Q: The target is a Nudix hydrolase domain-containing protein from Methyloceanibacter.

Target sequence: MPARVDAWGCEALYTPMAVIDLSAVILYDDQDRILLQHRTDDAPTFPGYWSFFGGGVEPGETLEEAAVREAYEELSYALKAPCHWLSQRFSNAGRAYAQHIFLEPYDGAELILGEGQAMKWFAPNETGVLLMSAHARAAVEALDRWLAWASADVTGEGD

Starting minibinder: MTTEELIERILRAARANGIISAGEPPEEGDGPDEEFLMLQILLNKVRRALRDDADEMSPEAVAEYRELARLLERAIAELNAAR

Here is the predicted structure of the unmutated complex.
């Protein structure tokens, strides 16, 4: 799309920074662990980082449709009712992103990792040693607080 | 009953059974679906307890947890239908 033209016809001076939409998926299991992806060392963004599964939203897709497609492509996992939990804005290499995070409880179906990546289950409070972006770490920390609120064992409430 | 009333009943039962902390839930996201997150996390916890701990629970507690799971499933379905 060309830049918006102002009253003076100066199109380039008023181009808003395009925001790239990403849809991300966090599967969580019945032990409150989350599934993370270890990005390859040649990944175009955040090489070698641990991050969420997901990717760019394609033309004509909703945010949810992108999450469903990416989970199937990267994990062979058919999302049933993903919950859009959080949207994060961040910048990387001069580009603006909006990452839309969907959560779904893992139902135990087999996971088959896409070629060239590793995956692993972590409790959110065990991720501190991982190389993660600040925005991904913030999301994991926020999720940990929700899980602690909903867990009597973690807070010492109830047996 | 309304979906709001259903959720209030769920939270009251979850607190009574020690499933959630007494305090307010976290003020976390700017996504539209924090109620879904809350309900799905609670359902996961209730299902885990029924799967793993039922033999250590009284029959009355098992029945309460089963009813809570049913209410959670209903609330999730009602919120999803309204989307």
């Amino acid at each position: 799309m060309p830049a918006r033209v102002d009253a003076w016809g100066c199109e380039a001076l008023y181009t808003p920074m395009a925001v790239i939409d990403l849809s991300a998926v966090i599967l969580y299991d019945d032990q409150d662990r989350i599934l993370l992806q270890h990005r390859t060392d040649d990944a175009p963004t955040f090489p070698g980082y641990w991050s969420f599964f997901g990717g760019g939203v394609e033309p004509g897709e909703t945010l949810e449709e992108a999450a469903v497609r990416e989970a199937y492509e990267e994990l062979s996992y058919a999302l049933k009712a993903p919950c859009h939990w959080l949207s994060q804005r961040f910048s990387n290499a001069g580009r603006a992103y909006a990452q839309h995070i969907f959560l779904e409880p893992y139902d135990g179906a087999e996971l088959i990792l896409g070629e060239g990546q590793a995956m692993k289950w972590f409790a959110p409070n065990e991720t501190g040693v991982l190389l993660m972006s600040a925005h991904a770490r913030a999301a994991v920390e926020a999720l940990d607080r929700w899980l602690a609120w909903a867990s009597a064992d973690v807070t010492g409430e109830g047996d | 009953m309304t979906t709001e009333e259903l959720i209030e009943r769920i939270l009251r039962a979850a607190r009574a059974n020690g499933i959630i902390s007494a305090g307010e839930p976290p003020e976390e996201g700017d996504g539209p679906d924090e109620e879904f997150l809350m309900l799905q996390i609670l359902l996961n916890k209730v299902r885990r307890a029924l799967r793993d701990d039922a033999d250590e629970m009284s029959p009355e507690a098992v029945a309460e947890y089963r009813e809570l799971a049913r209410l959670l499933e209903r609330a999730i379905a009602e919120l999803n239908a309204a989307r």

A: All structures and binding outcomes here are computed, and none has been checked by experiment.

Q: Binder loop residue E28 touches target A142 and W146 and salt-bridges R145, while binder D33 lies against target C83 and hydrogen-bonds to H84. Is E28Q with D33S expected to keep, gain or lose binding?

A: Likely to keep it, so the starting design remains the incumbent. Q28 has no lasting contact, and S33 retains a hydrogen bond to target H84's backbone. The salt bridge seems dispensable here.

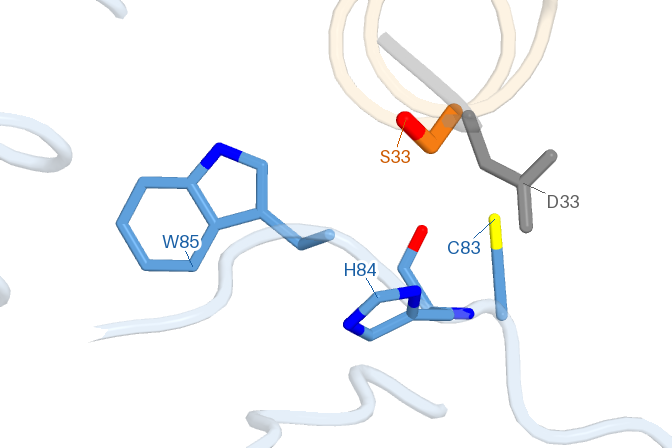
D33S beside target C83, H84 and W85, with the old side chain gray, the new one orange and target residues blue. In every panel, a dashed line is a polar contact in that particular model; the discussion ignores those that don't recur across predictions.

Q: In binder helix 2, M38 rests on target W146 and W149, and K45 on target S151. How does M38Y with K45Y compare with the incumbent?

A: It is predicted to bind far more weakly. The binder cannot be placed reliably, so new contacts are unknown. Either ring may crowd the interface.

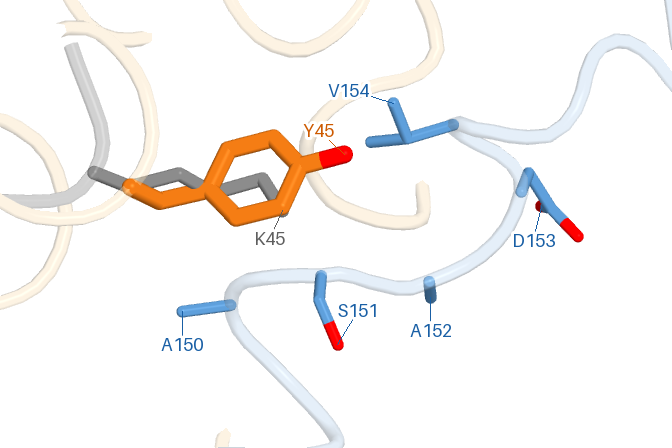
K45Y near target residues A150 through V154.

Q: On that helix, L42 grazes target A150 and R51 salt-bridges target D30. Does L42F with R51Y strengthen, weaken or preserve binding?

A: Weakens, by this estimate, again with an uncertain binding position. Added bulk or lost charge could be responsible.

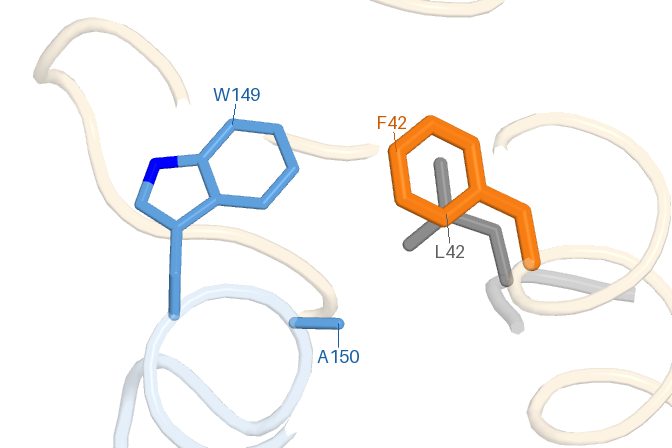
L42F beside target W149 and A150.

Q: L11, in binder helix 1, brushes target W149, and E34, in helix 2, lies against target W146. Characterise the outcome of L11Y with E34R.

A: Greatly improved predicted binding, making this the incumbent. Both new residues touch the same tryptophans as before. Elsewhere, binder K45 gains a hydrogen bond to target L147's backbone, and binder Q40 reaches target P105. Arginine may suit an aromatic ring better than glutamate does, but neither edit can be credited alone.

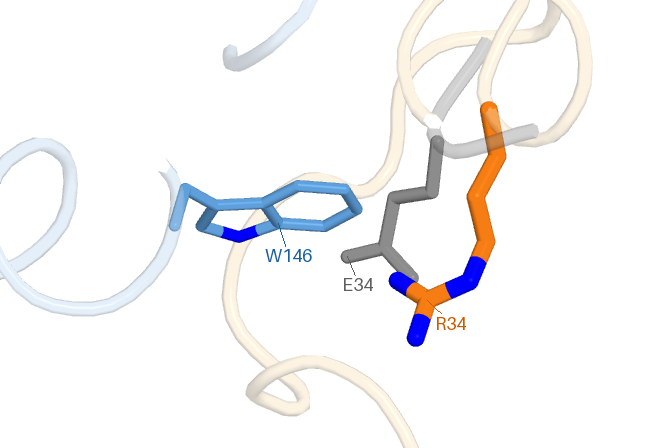
E34R beside target W146.

Q: The binder's loop residue D30 hydrogen-bonds to the backbone of target W85 and S87, and its helix 2 residue A49 skims target A152 and V154. Does D30E with A49L reduce affinity?

A: Yes, predicted affinity decreases. E30 only grazes target W85, L49 only grazes A152, and binder G31 loses its backbone bond to W85. The longer glutamate may unseat the loop from this target strand, though A49L could contribute.

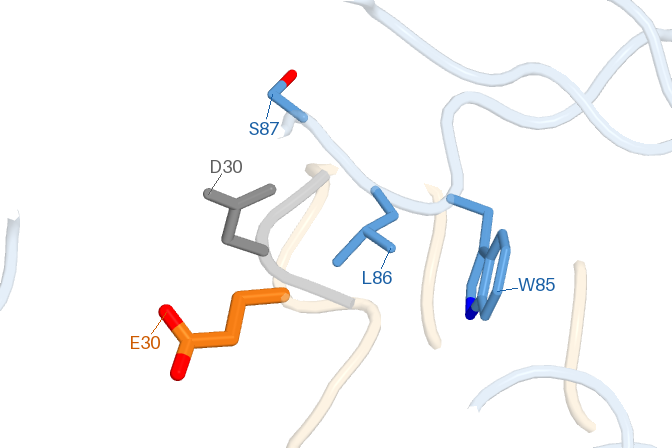
D30E beside target W85, L86 and S87.

Q: L37, in binder helix 2, nestles among target C83, W85, L103 and W146. Does L37I strengthen or weaken the complex?

A: Strengthens it in the prediction, and the edit is kept. I37 meets the same residues, while binder I41 gains contact with target Y28. Branching nearer the backbone may fit this hydrophobic pocket better.

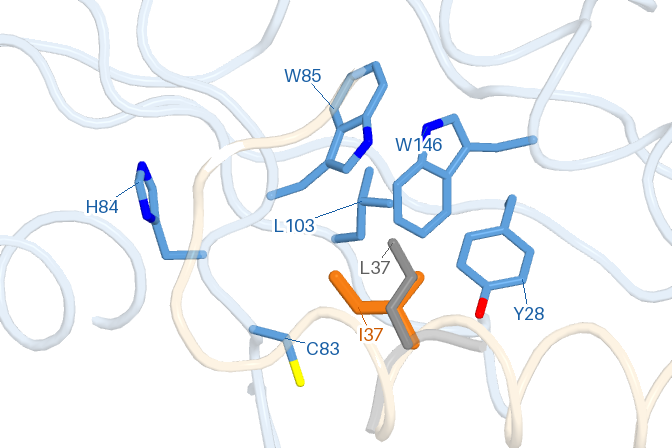
L37I among target C83, W85, L103 and W146.

Q: Binder R51 salt-bridges target D30, and the binder's last residue, R83, hydrogen-bonds to target P82's backbone. Should R51K with R83E keep, gain or lose binding?

A: Likely to lose a great deal. K51 hardly reaches target D30, and E83 finds no stable partner. Lysine is shorter than arginine and glutamate cannot donate that hydrogen bond, so either edit could matter.

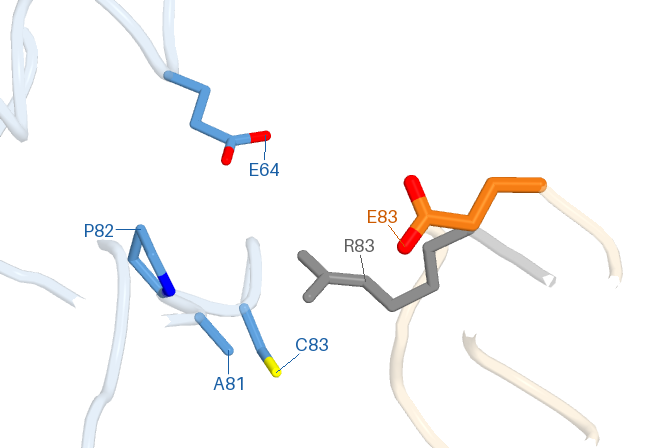
R83E near target E64, A81, P82 and C83.

Q: Q40, in binder helix 2, leans on target P105. How does Q40R compare with the incumbent?

A: It is predicted to bind more tightly and becomes the incumbent. R40 keeps that contact and hydrogen-bonds to the backbone of target A81 and L103. Its long side chain, tipped with donors, probably reaches carbonyls that glutamine misses.

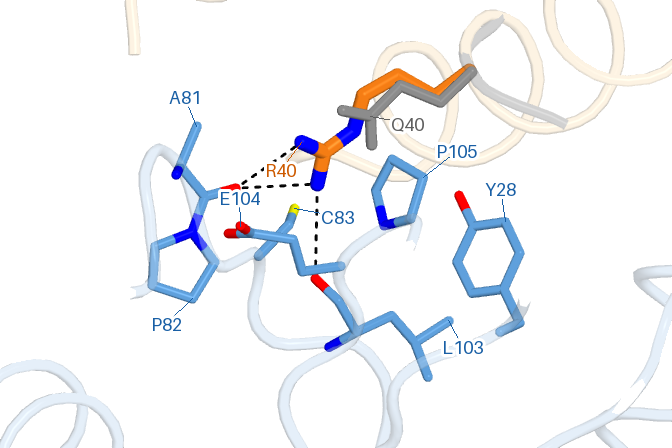
Q40R beside target A81, L103 and P105.

Q: Binder I37 fills the pocket by target W85, and Y65, in helix 3, touches target V154. What is your estimate for I37M with Y65W?

A: It weakens binding sharply, by this estimate. M37 keeps the pocket contacts and W65 adds target A152, but binder K45 and R48 lose their contacts with A152. Tryptophan may displace them, or flexible methionine may fit less snugly.

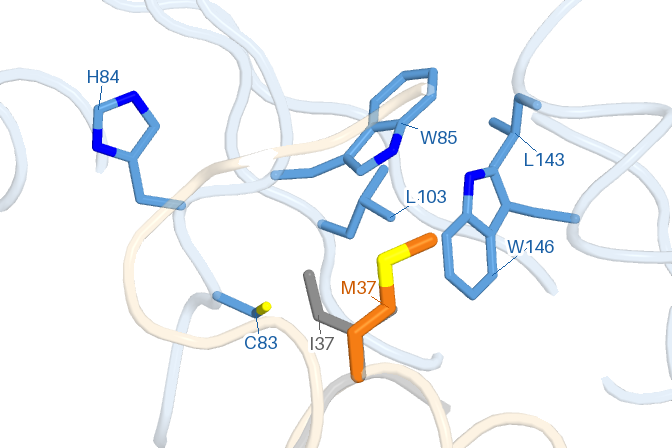
I37M among target C83, W85, L103 and W146.

Q: With binder I37 in that pocket and L42 now against target W149, characterise I37L with L42M.

A: Severely impaired binding is predicted. L37 keeps the same neighbours, but M42 and binder Y11 both lose target W149. Undoing the earlier isoleucine gain probably explains part of this, and looser packing around W149 may add to it.

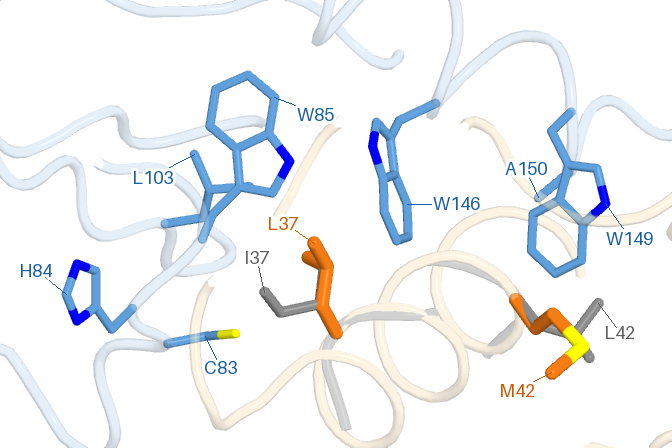
I37L and L42M near target W85, W146 and W149.

Q: Binder D30 holds the target strand from W85 to S87, and binder R40 bonds to target A81 and L103. Does D30R with R40Q reduce affinity?

A: Yes, computed affinity falls steeply. R30 only brushes target W85, and Q40 keeps just P105. Two sets of hydrogen bonds to the target's backbone disappear, and both losses plausibly count.

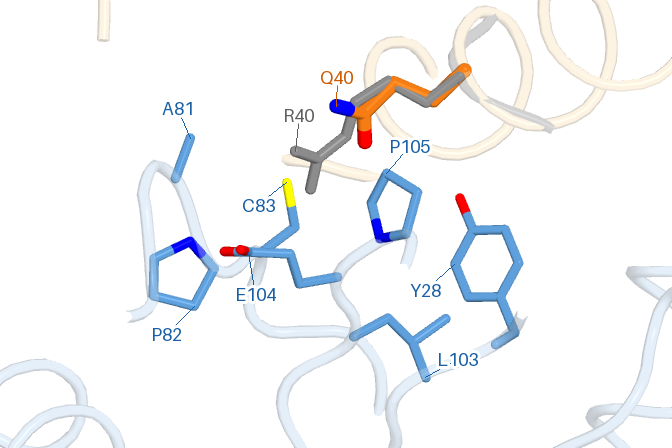
R40Q beside target A81, L103 and P105.

Q: Binder loop residue D33 now makes only glancing contact with target C83. Does D33M strengthen or weaken the complex?

A: Neither, in the prediction, so the incumbent stays. M33 settles against target C83, but extra packing here apparently adds little.

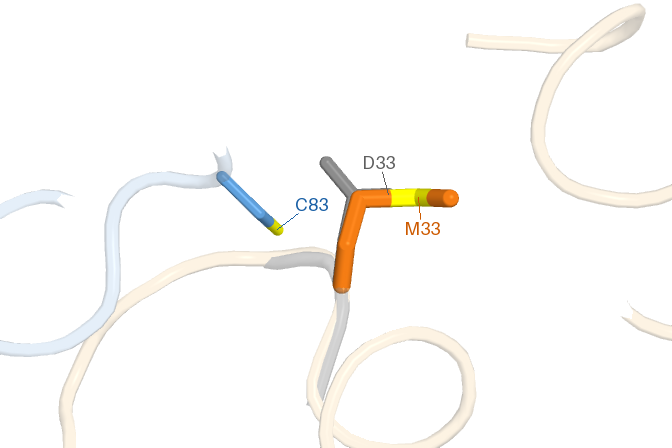
D33M beside target C83.

Q: Binder R40 links target A81, L103 and P105. Is R40H expected to keep, gain or lose binding?

A: Likely to lose heavily. H40 gives up those contacts and merely skims target Y28. Like glutamine, histidine seems too short to bridge the backbone carbonyls.

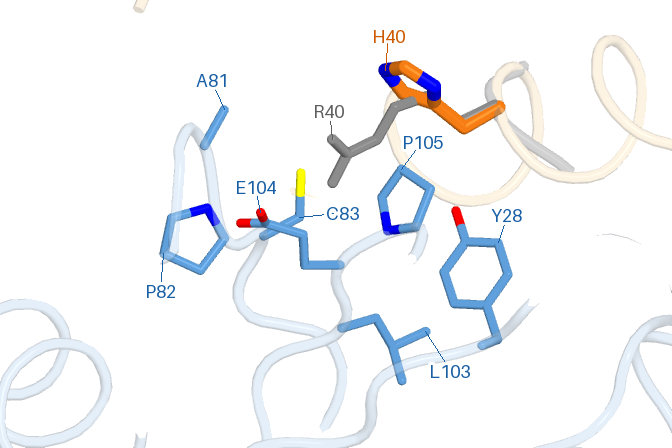
R40H near target Y28, A81, L103 and P105.

Q: Binder K45 now salt-bridges target D32, hydrogen-bonds to the backbone of L147 and A150, and lies along A150 to A152. How does K45L compare with the incumbent?

A: It is predicted to bind much more weakly. L45 preserves the packing but none of the polar bonds, suggesting that lysine's charged tip is what matters.

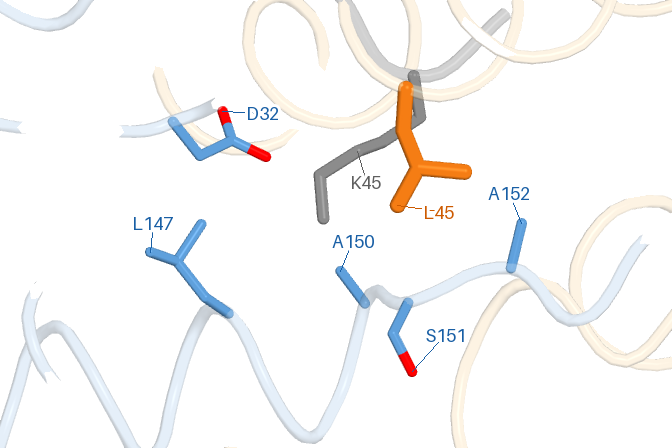
K45L near target D32, L147 and A150 through A152.

Q: E56, in binder helix 2, has no persistent target contact. Does E56G strengthen, weaken or preserve binding?

A: Preserves it, by this estimate, and the incumbent stands. G56 also stays clear of the target, which probably explains the tolerance.

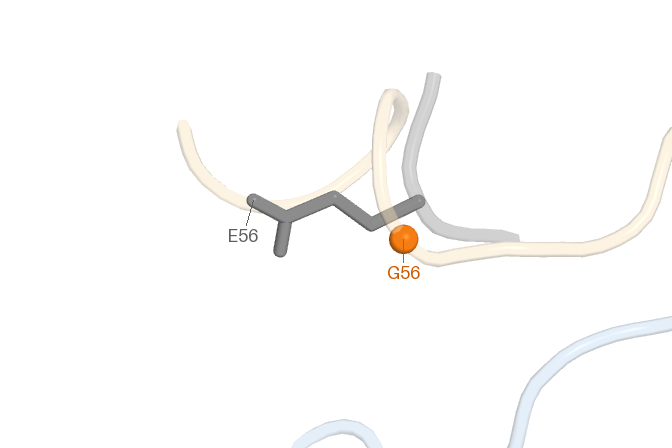
E56G, with no target residue close enough to draw.

Q: Binder R34 rests on target W146, while A61, in helix 3, is off the interface. Characterise R34K with A61S.

A: Essentially unchanged predicted binding, so neither edit is kept. K34 still meets target W146, and S61 makes no steady contact. Either long, positive side chain seems to serve at binder position 34.

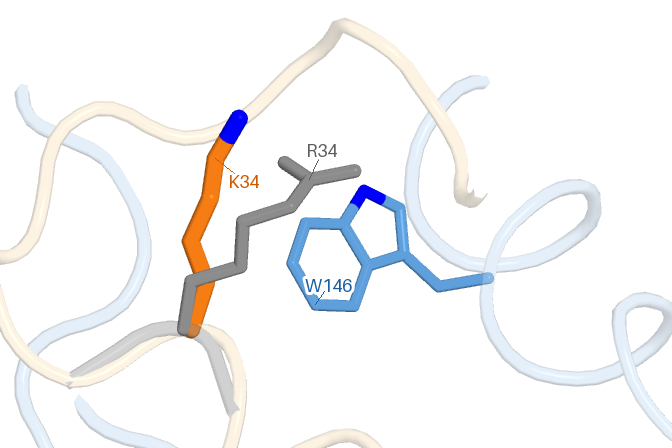
R34K beside target W146.

Q: Binder I37 contacts target C83, W85, L103 and W146. Does I37V reduce affinity?

A: Yes, modelled affinity drops. V37 touches the same residues, but binder I41 loses target Y28, and binder D30 loses target L86 and S87. Valine has isoleucine's branching with one carbon fewer, so it probably underfills the pocket.

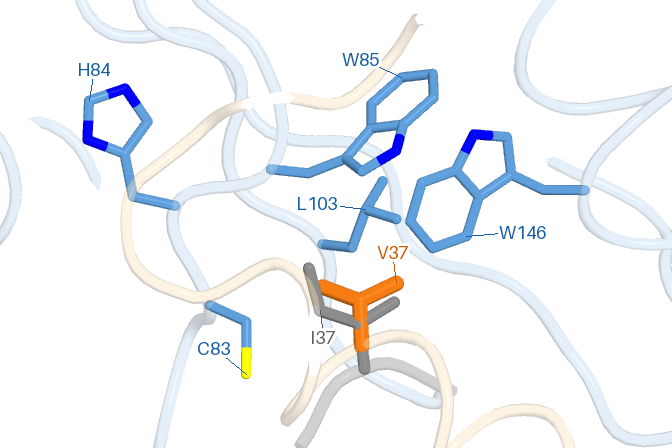
I37V among target C83, W85, L103 and W146.

Q: Which design is best overall?

A: The one carrying L11Y, E34R, L37I and Q40R. It is predicted to bind far better than the starting design, with a confidently modelled interface.

Final sequence: MTTEELIERIYRAARANGIISAGEPPEEGDGPDREFIMLRILLNKVRRALRDDADEMSPEAVAEYRELARLLERAIAELNAAR

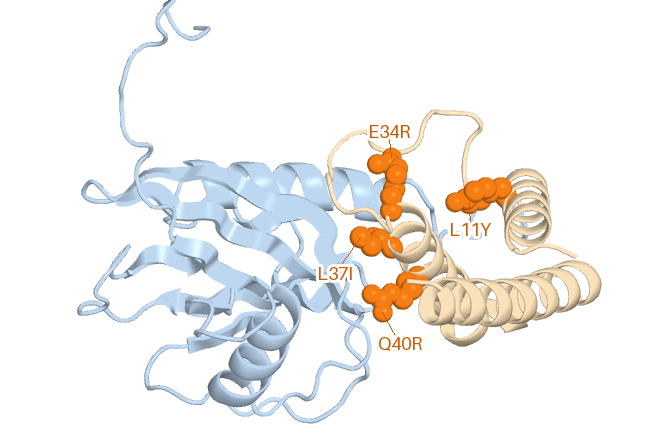
The final complex, with the target pale blue, the binder pale orange and side chains that differ from the start as orange spheres.

Q: What does this target want from a binder?

A: The predictions favor an interface carried by binder helix 2, combining close hydrophobic fit with long, positive side chains. The clearest preferences are isoleucine at 37 for the pocket by target W85 and W146, arginine at 40 for the backbone of target A81 and L103, and lysine at 45 for target D32 and nearby carbonyls. They disfavor leucine or valine at 37, shorter residues at 40 and a purely hydrophobic one at 45.

Paired edits give less certain support for binder Y11, M38 and L42 around target W149, arginine or lysine at 34 against target W146, binder D30 along the target's W85 strand, and binder R51 and R83 as polar anchors. Variants adding aromatic bulk at binder positions 38, 42, 45, 51 or 65 all fare worse in the predictions, while positions 28, 33, 56 and 61 appear to tolerate the changes tried.